# Editing a nanobody against an arsenate reductase

The target is arsenate reductase (glutaredoxin) from Elizabethkingia sp. JS20170427COW, and the binder is a 117-residue nanobody. The structures and binding effects described here come from a prediction model, and none has been measured.

Target sequence: MKAQLLHNTRCSKSRAAVEYLDSKKVDFEIIHLLKEPLTLEELRAVVEKLKIKPSELIRKTDALFKDNFAGQNLAEEDYLKIMQENPSLIQRPILVIEDQAEIGRPLENFDRIL

Starting nanobody: DVQLVESGGGVVQPGGSLRLSCVASGYTFSTSSNGWYRQAPGKEREKVAHIRRFGTTYYADSAKGRFTISRDESKNTVYLQMNSLRPEDTAAYYCRAFNGRTEDDYWGQGTLVTVSS

Co-folded model of the target and the binder:
Amino acid sequence: MKAQLLHNTRCSKSRAAVEYLDSKKVDFEIIHLLKEPLTLEELRAVVEKLKIKPSELIRKTDALFKDNFAGQNLAEEDYLKIMQENPSLIQRPILVIEDQAEIGRPLENFDRIL
Amino acid sequence: DVQLVESGGGVVQPGGSLRLSCVASGYTFSTSSNGWYRQAPGKEREKVAHIRRFGTTYYADSAKGRFTISRDESKNTVYLQMNSLRPEDTAAYYCRAFNGRTEDDYWGQGTLVTVSS
């Protein structure tokens, strides 16, 4: 089973996710959200696999979001574009396996698709 | 020493084809993703295509249907097959290798593609 971990190395939960998957002997690829930004199409696919709305994936507590986008009447497509242009706003870590995905908050959520 | 060496650029007529090669050395080829980027004079560098470690590919809208990225791990080589070339494809083309786990980020020196009649 080939897996992708969407990750930011500055995020402690993302680093913990690497250790978690390594301990379970999962063969996975790490996609660094800031250094290898997702394309809009890749991000749309992730959101579809998570079975959530883009507005549920964006980090609304982040200062960048609060200062620039909070309080606006945004459509879901707008949230997707904001995350594509500002990858730091994407909740992570995310595990993607084939047509399924999970947000690893908490990491045990990954067990749902392992 | 890590090296990414592009080749296969040249001058072609519109509608022609070229295959770019990027031979990698000095790191574990199978652990990275690869991309092709291009930069025309006076323009920003743009991603043309990338291939993830497990083979998933992406193409810029300008490249879809005409360009194909591929890898040959036995030769440590990344390819970009470019068909139906247009004058607007004229640029320096750069190979990139990135390892998501280590954050190693390597670039080649580029190969020039000129599409003109």
């Amino acid at each position: 089973m080939k897996a992708q971990l969407l990750h930011n190395t500055r995020c402690s939960k993302s680093r913990a996710a690497v250790e978690y998957l390594d301990s379970k002997k999962v063969d996975f690829e790490i996609i660094h959200l800031l250094k290898e930004p997702l394309t809009l199409e890749e991000l749309r696919a992730v959101v579809e696999k998570l079975k959530i709305k883009p507005s549920e994936l964006i980090r609304k507590t982040d200062a960048l979001f609060k200062d620039n986008f909070a309080g606006q009447n945004l459509a879901e497509e707008d949230y997707l574009k904001i995350m594509q242009e500002n990858p730091s706003l994407i909740q992570r870590p995310i595990l993607v396996i084939e047509d399924q995905a999970e947000i690893g908050r908490p990491l045990e959520n990954f067990d749902r698709i392992l | 020493d890590v090296q990414l060496v592009e080749s296969g650029g040249g001058v072609v007529q519109p509608g022609g084809s070229l295959r770019l090669s990027c031979v990698a050395s000095g790191y574990t080829f199978s652990t990275s993703s690869n991309g092709w980027y291009r930069q025309a004079p006076g323009k920003e560098r743009e991603k043309v295509a990338h291939i993830r470690r497990f083979g998933t590919t992406y193409y810029a809208d300008s490249a879809k249907g005409r360009f194909t990225i591929s890898r040959d791990e036995s030769k440590n080589t990344v390819y970009l097959q470019m068909n139906s070339l247009r004058p607007e494809d004229t640029a320096a083309y750069y190979c990139r290798a990135f390892n998501g786990r280590t954050e190693d980020d390597y670039w080649g020196q580029g190969t020039l593609v000129t599409v003109s009649s």

Residues are numbered sequentially along each chain, not by an antibody scheme.

The starting design sits against an acid-rich surface built around the target's strand from Glu29 to His32. In CDR2, Arg52 forms salt bridges with target Glu36 and Glu42, and Arg53 with target Asp27. In CDR3, Phe98 lies against the target's strand and the loop after it, Arg101 pairs with target Asp22, and Glu103 hydrogen bonds to target Thr9 and His32. Each candidate is made from the running best and compared with it.

1. The first candidate combines R52Y and R101Q. Besides their salt bridges, Arg52 rests on target Glu29 and Ile31, and Arg101 on target Ile30. Predicted affinity decreases, and the model cannot place the nanobody with confidence. Removing two positive charges from an acidic interface is a plausible cause, though their separate costs are unknown.

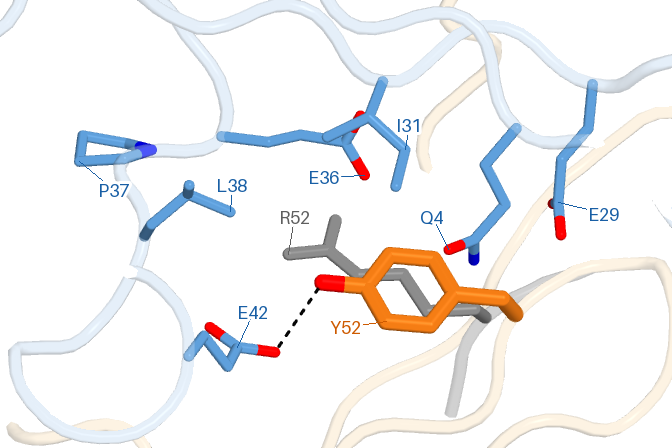
R52Y near target Glu29, Ile31, Glu36 and Glu42, with the old side chain in gray, the new one in orange and target residues in blue. The close-ups each come from a single predicted structure, whose polar contacts are dashed; a bond that most other predictions lack is treated as absent in the text.

2. Next come S33R and Y58W. Ser33, in CDR1, hydrogen bonds to target Glu36, while Tyr58, in CDR2, only grazes target Thr39. Predicted affinity is essentially unchanged, so the starting design stays. Arg33 forms a salt bridge with Glu36, and Trp58 packs against Thr39 and hydrogen bonds to it. These added contacts bring no evident net benefit.

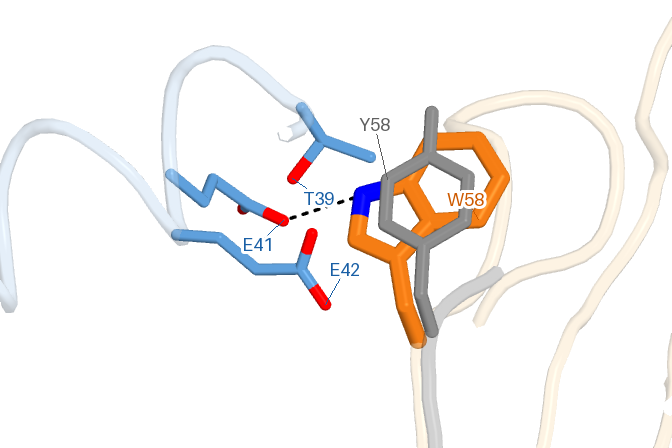
Y58W with target Thr39, Glu41 and Glu42.

3. F98L and R101Y alter CDR3, replacing the ring that lies on target His32, Lys35 and Glu36 and the arginine paired with target Asp22. The calculation strongly disfavors the pair and yields no reliable pose. Losing a flat packing surface and a salt bridge together may be too much.

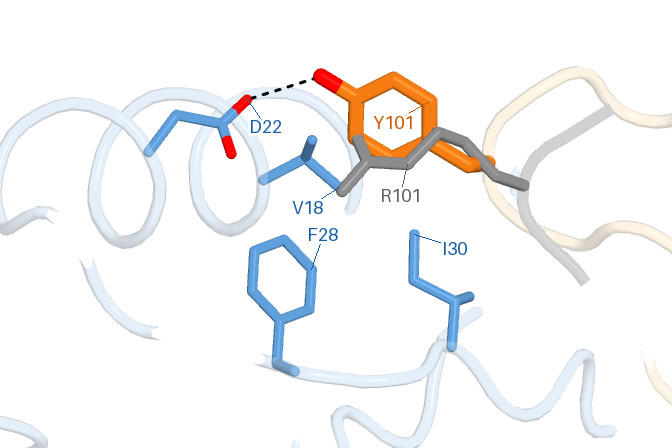
R101Y with target Val18, Asp22, Phe28 and Ile30.

4. R101L, on its own, puts a hydrophobic side chain where arginine meets target Asp22 and Ile30. Predicted affinity decreases. Leu101 packs on target Val18 and Ile30, but the Asp22 salt bridge is gone, as is the one between binder Arg53 and target Asp27. Hydrophobic packing apparently cannot replace the charge pairing.

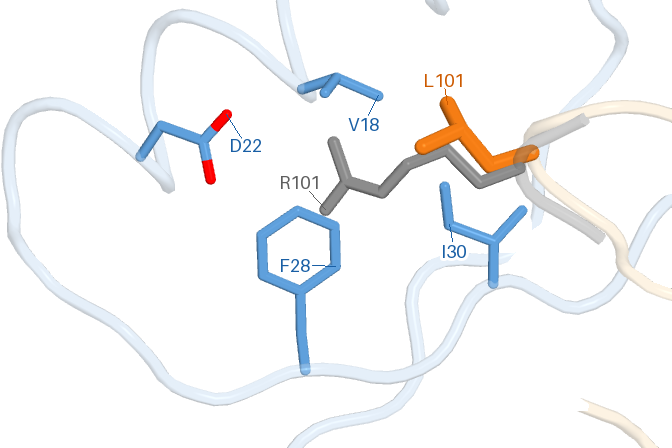
R101L among target Val18, Asp22, Phe28 and Ile30.

5. F98W enlarges the ring resting on target His32, Lys35 and Glu36. The edit is disfavored by the calculation, and the binding pose becomes uncertain. Tryptophan's fused rings may fit this spot poorly, but there is no dependable structure to confirm that.

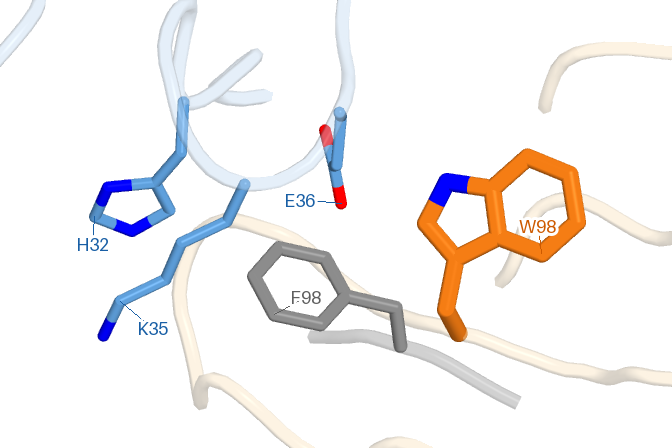
F98W beside target His32, Lys35 and Glu36.

6. S33D replaces the hydroxyl that hydrogen bonds to target Glu36 with a carboxylate. Predicted affinity goes down. Asp33 sits close to target Glu29 and Glu36, so repulsion between like charges is the likely reason.

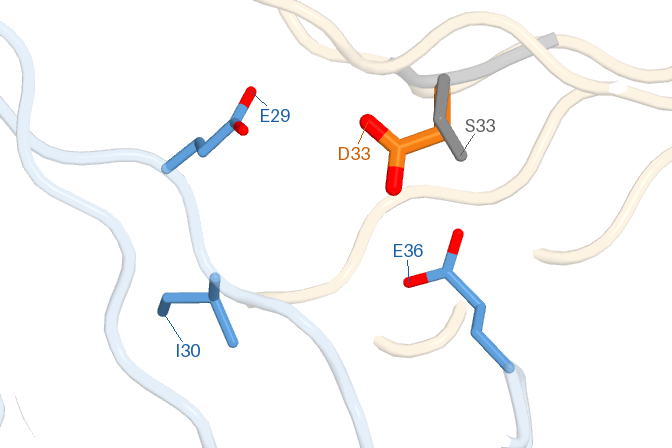
S33D with target Glu29, Ile30 and Glu36.

7. R52H changes only the arginine that bridges target Glu36 and Glu42. Predicted affinity decreases sharply, and no convincing pose emerges. Histidine is shorter and mostly uncharged at neutral pH, so it probably cannot engage both acids as arginine does.

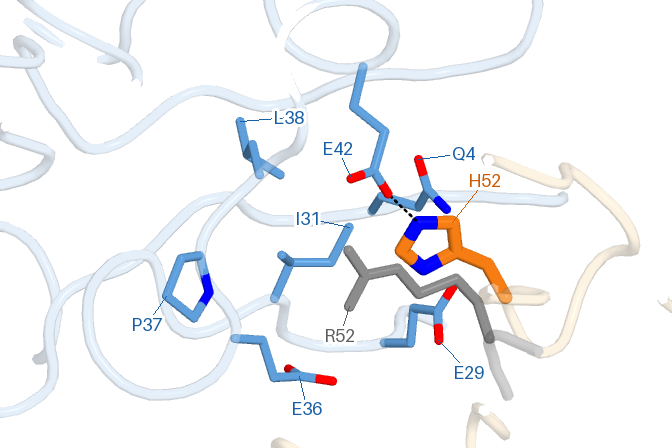
R52H near target Glu29, Ile31, Glu36 and Glu42.

8. This candidate pairs Y59Q with F98Y. Tyr59, in CDR2, has no consistent contact with the target, while Phe98 covers target His32, Lys35 and Glu36. The calculation favors the pair, and both edits enter the running best. Gln59 makes a backbone hydrogen bond to target Glu41, and Tyr98 keeps the same three partners, although binder Glu103 loses touch with target His32. Binder Tyr58 now packs on target Glu41 and Glu42. A closer fit against that helix may help, but neither edit can be credited alone.

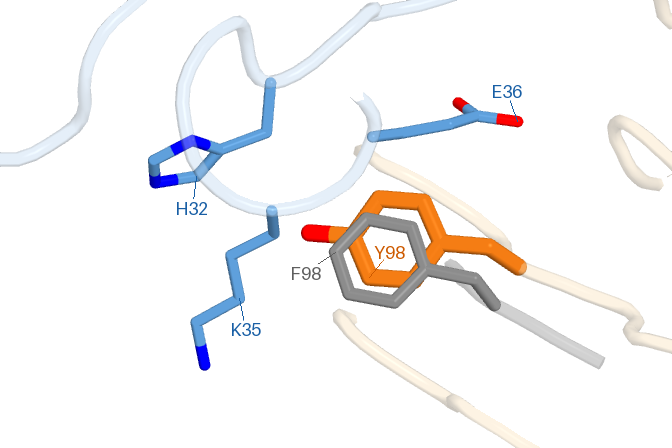
F98Y with target His32, Lys35 and Glu36.

9. S33R is now tried with Y58F, changing the serine bonded to target Glu36 and the tyrosine lying on target Glu41 and Glu42. The result is a large decrease in predicted affinity. Arg33 again pairs with Glu36, and binder Glu103 gains a salt bridge to target Lys35, but Phe58 packs on target Thr39 instead of the two glutamates. That shift may outweigh the new salt bridges.

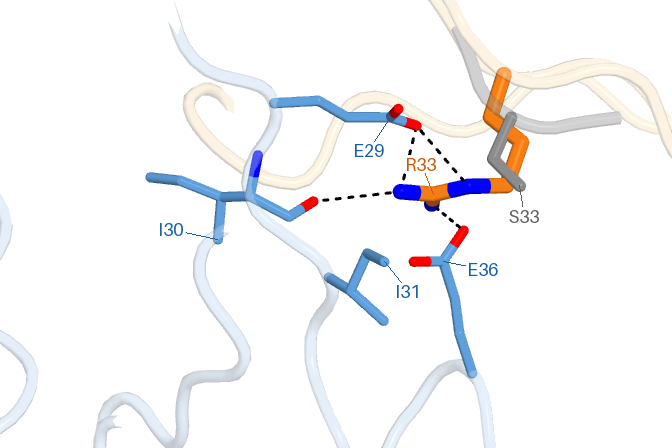
S33R with target Glu29, Ile30, Ile31 and Glu36.

10. Y98P puts proline in place of the aromatic ring on target His32, Lys35 and Glu36. It is heavily disfavored by the calculation, which settles on no trustworthy pose. Proline offers much less packing surface and restricts the backbone, and either could upset CDR3.

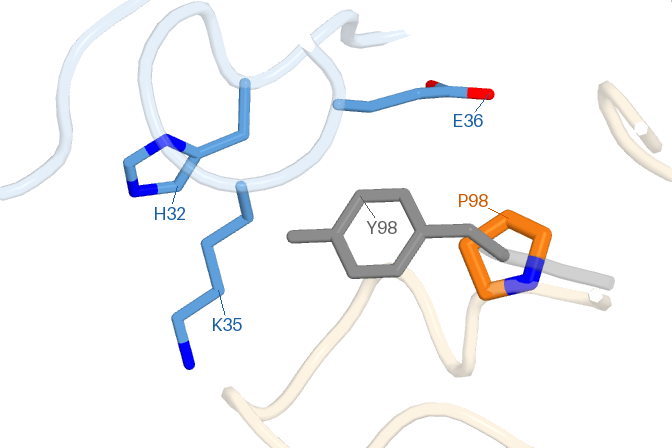
Y98P laid onto the earlier design's pose, with target His32, Lys35 and Glu36.

11. R52K and Y58F alter the arginine between target Glu36 and Glu42 and the tyrosine on target Glu41 and Glu42. Predicted affinity decreases steeply, and the nanobody's placement is unreliable. Lysine keeps the charge but lacks arginine's broad guanidinium group, which may matter for holding two acids. This pair alone cannot establish that.

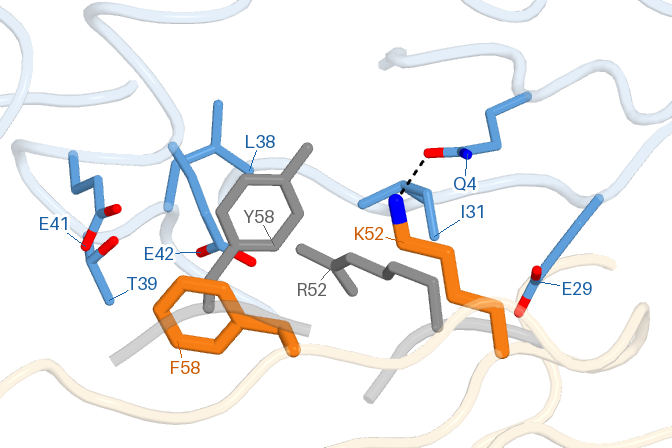
R52K and Y58F with target Glu29, Ile31, Thr39, Glu41 and Glu42.

12. Y58F alone removes the hydroxyl from the ring on target Glu41 and Glu42. Predicted affinity holds about level, and the running best keeps Tyr58. Phe58 packs on both glutamates, and binder Glu103 picks up a salt bridge to target Lys35. The hydroxyl seems dispensable, which suggests that the losses in candidates 9 and 11 come from S33R and R52K, alone or in combination with Y58F.

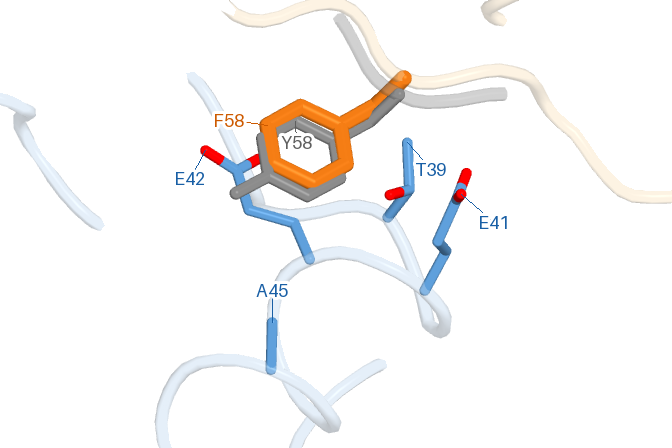
Y58F with target Thr39, Glu41, Glu42 and Ala45.

13. S32W and S33A change neighboring CDR1 serines, the first brushing target Glu29 and the second hydrogen bonding to target Glu36. The calculation disfavors them by a wide margin. Trp32 finds no lasting partner, and Ala33 hardly reaches Glu36. Binder Tyr58 also leaves target Glu41, and binder Arg96 loses its hydrogen bond to the backbone of target Lys35. The added bulk, the missing hydroxyl or both may unsettle the wider interface.

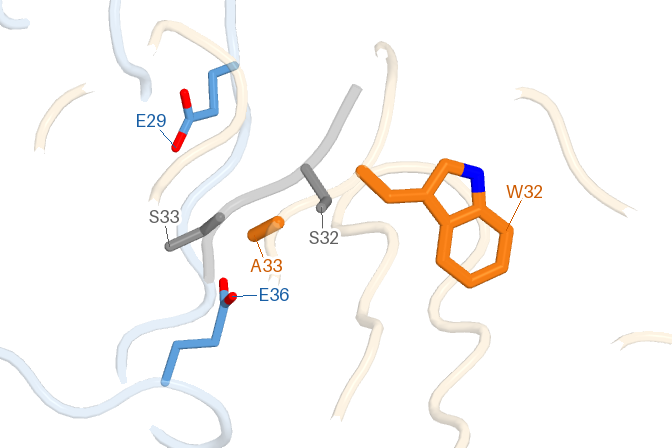
S32W and S33A with target Glu29 and Glu36.

14. R52F comes with the reversion Q59Y. Arg52 holds target Glu36 and Glu42, and the backbone of Gln59 bonds to target Glu41. Predicted affinity decreases greatly, with no credible pose. Phenylalanine cannot form salt bridges, so the loss fits the other replacements of Arg52, though the reversion may contribute.

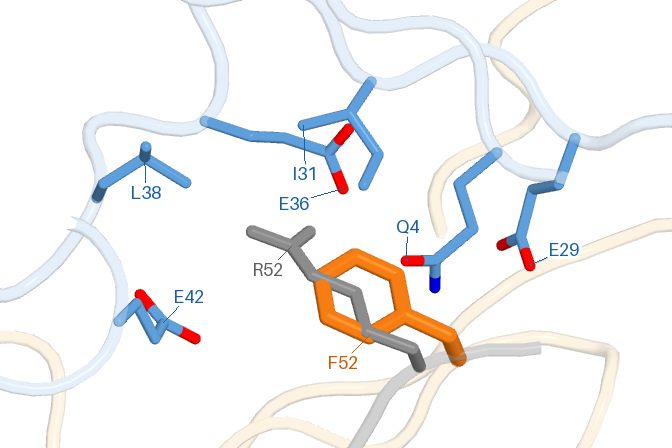
R52F near target Glu29, Ile31, Glu36 and Glu42.

15. F54E puts an acid in place of the CDR2 ring that packs on target Lys2, Asp27 and Phe28. Predicted affinity increases, and the edit is carried forward. Glu54 still packs on Lys2 and adds a hydrogen bond to target Gln4. Although much of the site is acidic, this edge offers a lysine and an amide, which plausibly suit a carboxylate better than a phenyl ring.

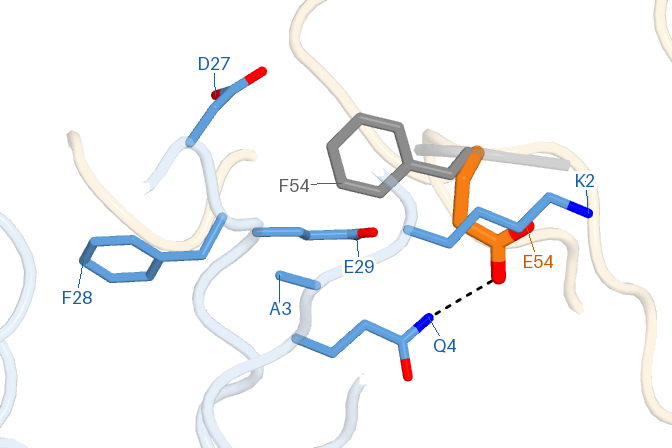
F54E with target Lys2, Gln4, Asp27 and Phe28.

16. Y58L and Q59Y change the two residues that meet the target's helix at Glu41 and Glu42. This candidate is strongly disfavored by the calculation and has no well-defined pose. Leucine may be a poor substitute for a flat ring here, but its effect cannot be separated from that of the reversion.

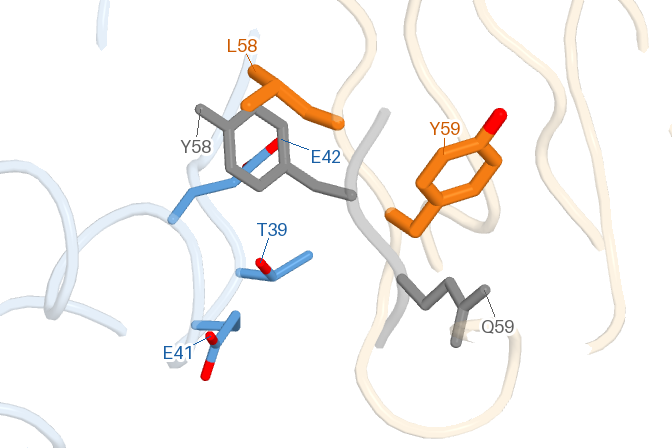
Y58L and Q59Y with target Thr39, Glu41 and Glu42.

17. H50I replaces a CDR2 histidine that packs on target Thr39 and hydrogen bonds to target Glu42. The edit is favored by the calculation and joins the running best. Ile50 makes only glancing contact with target Glu36 and Glu42, while binder Arg101 gains packing on target Phe28. The contacts at position 50 do not explain the gain.

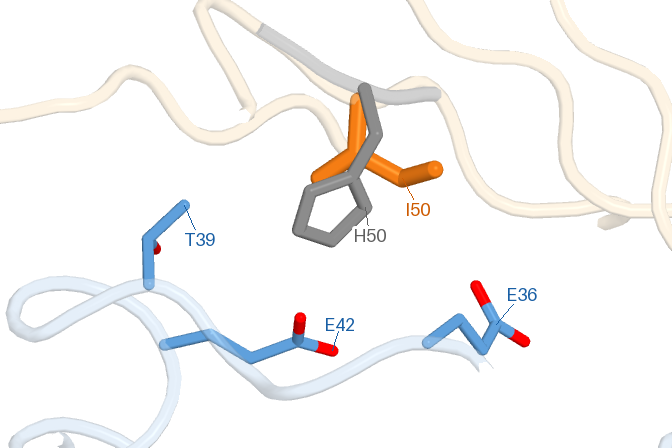
H50I with target Glu36, Thr39 and Glu42.

The best design overall is candidate 17, which carries H50I, F54E, Y59Q and F98Y. Its predicted affinity is far higher than that of the starting design, and its interface is modelled with confidence.

Final nanobody: DVQLVESGGGVVQPGGSLRLSCVASGYTFSTSSNGWYRQAPGKEREKVAIIRREGTTYQADSAKGRFTISRDESKNTVYLQMNSLRPEDTAAYYCRAYNGRTEDDYWGQGTLVTVSS

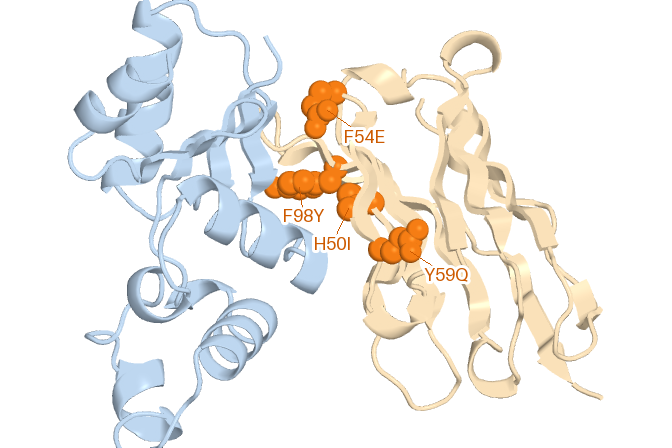
The final complex, with the target in pale blue, the binder in pale orange and the side chains that differ from the start as orange spheres.

For this target, the predictions favor arginines facing its acids. Binder Arg52 bridges target Glu36 and Glu42, and Arg101 pairs with target Asp22 while packing on Phe28 and Ile30. Every candidate that replaces either arginine is disfavored. Also in the final interface, though never edited, are binder Arg53 on target Asp27 and Glu29, Arg96 on the backbone of target Lys35, and Lys47 on target Pro37 and Thr39.

The predictions also favor a single aromatic ring at binder position 98, over target His32, Lys35 and Glu36, and tyrosine or phenylalanine at 58, against target Glu41 and Glu42. Glutamate suits position 54, beside target Lys2 and Gln4, and isoleucine is preferred to histidine at 50. Gln59 belongs to the favored combination, but its own contribution is unresolved. Position 33 does well as a small, neutral serine, which hydrogen bonds to target Glu29 in the final model.

The calculation argues against an acid at binder position 33, tryptophan or proline at 98, and trading away the salt bridges at 52 or 101. Extra positive charge is no general remedy either: both candidates with Arg33 gain a salt bridge there, and neither increases predicted affinity.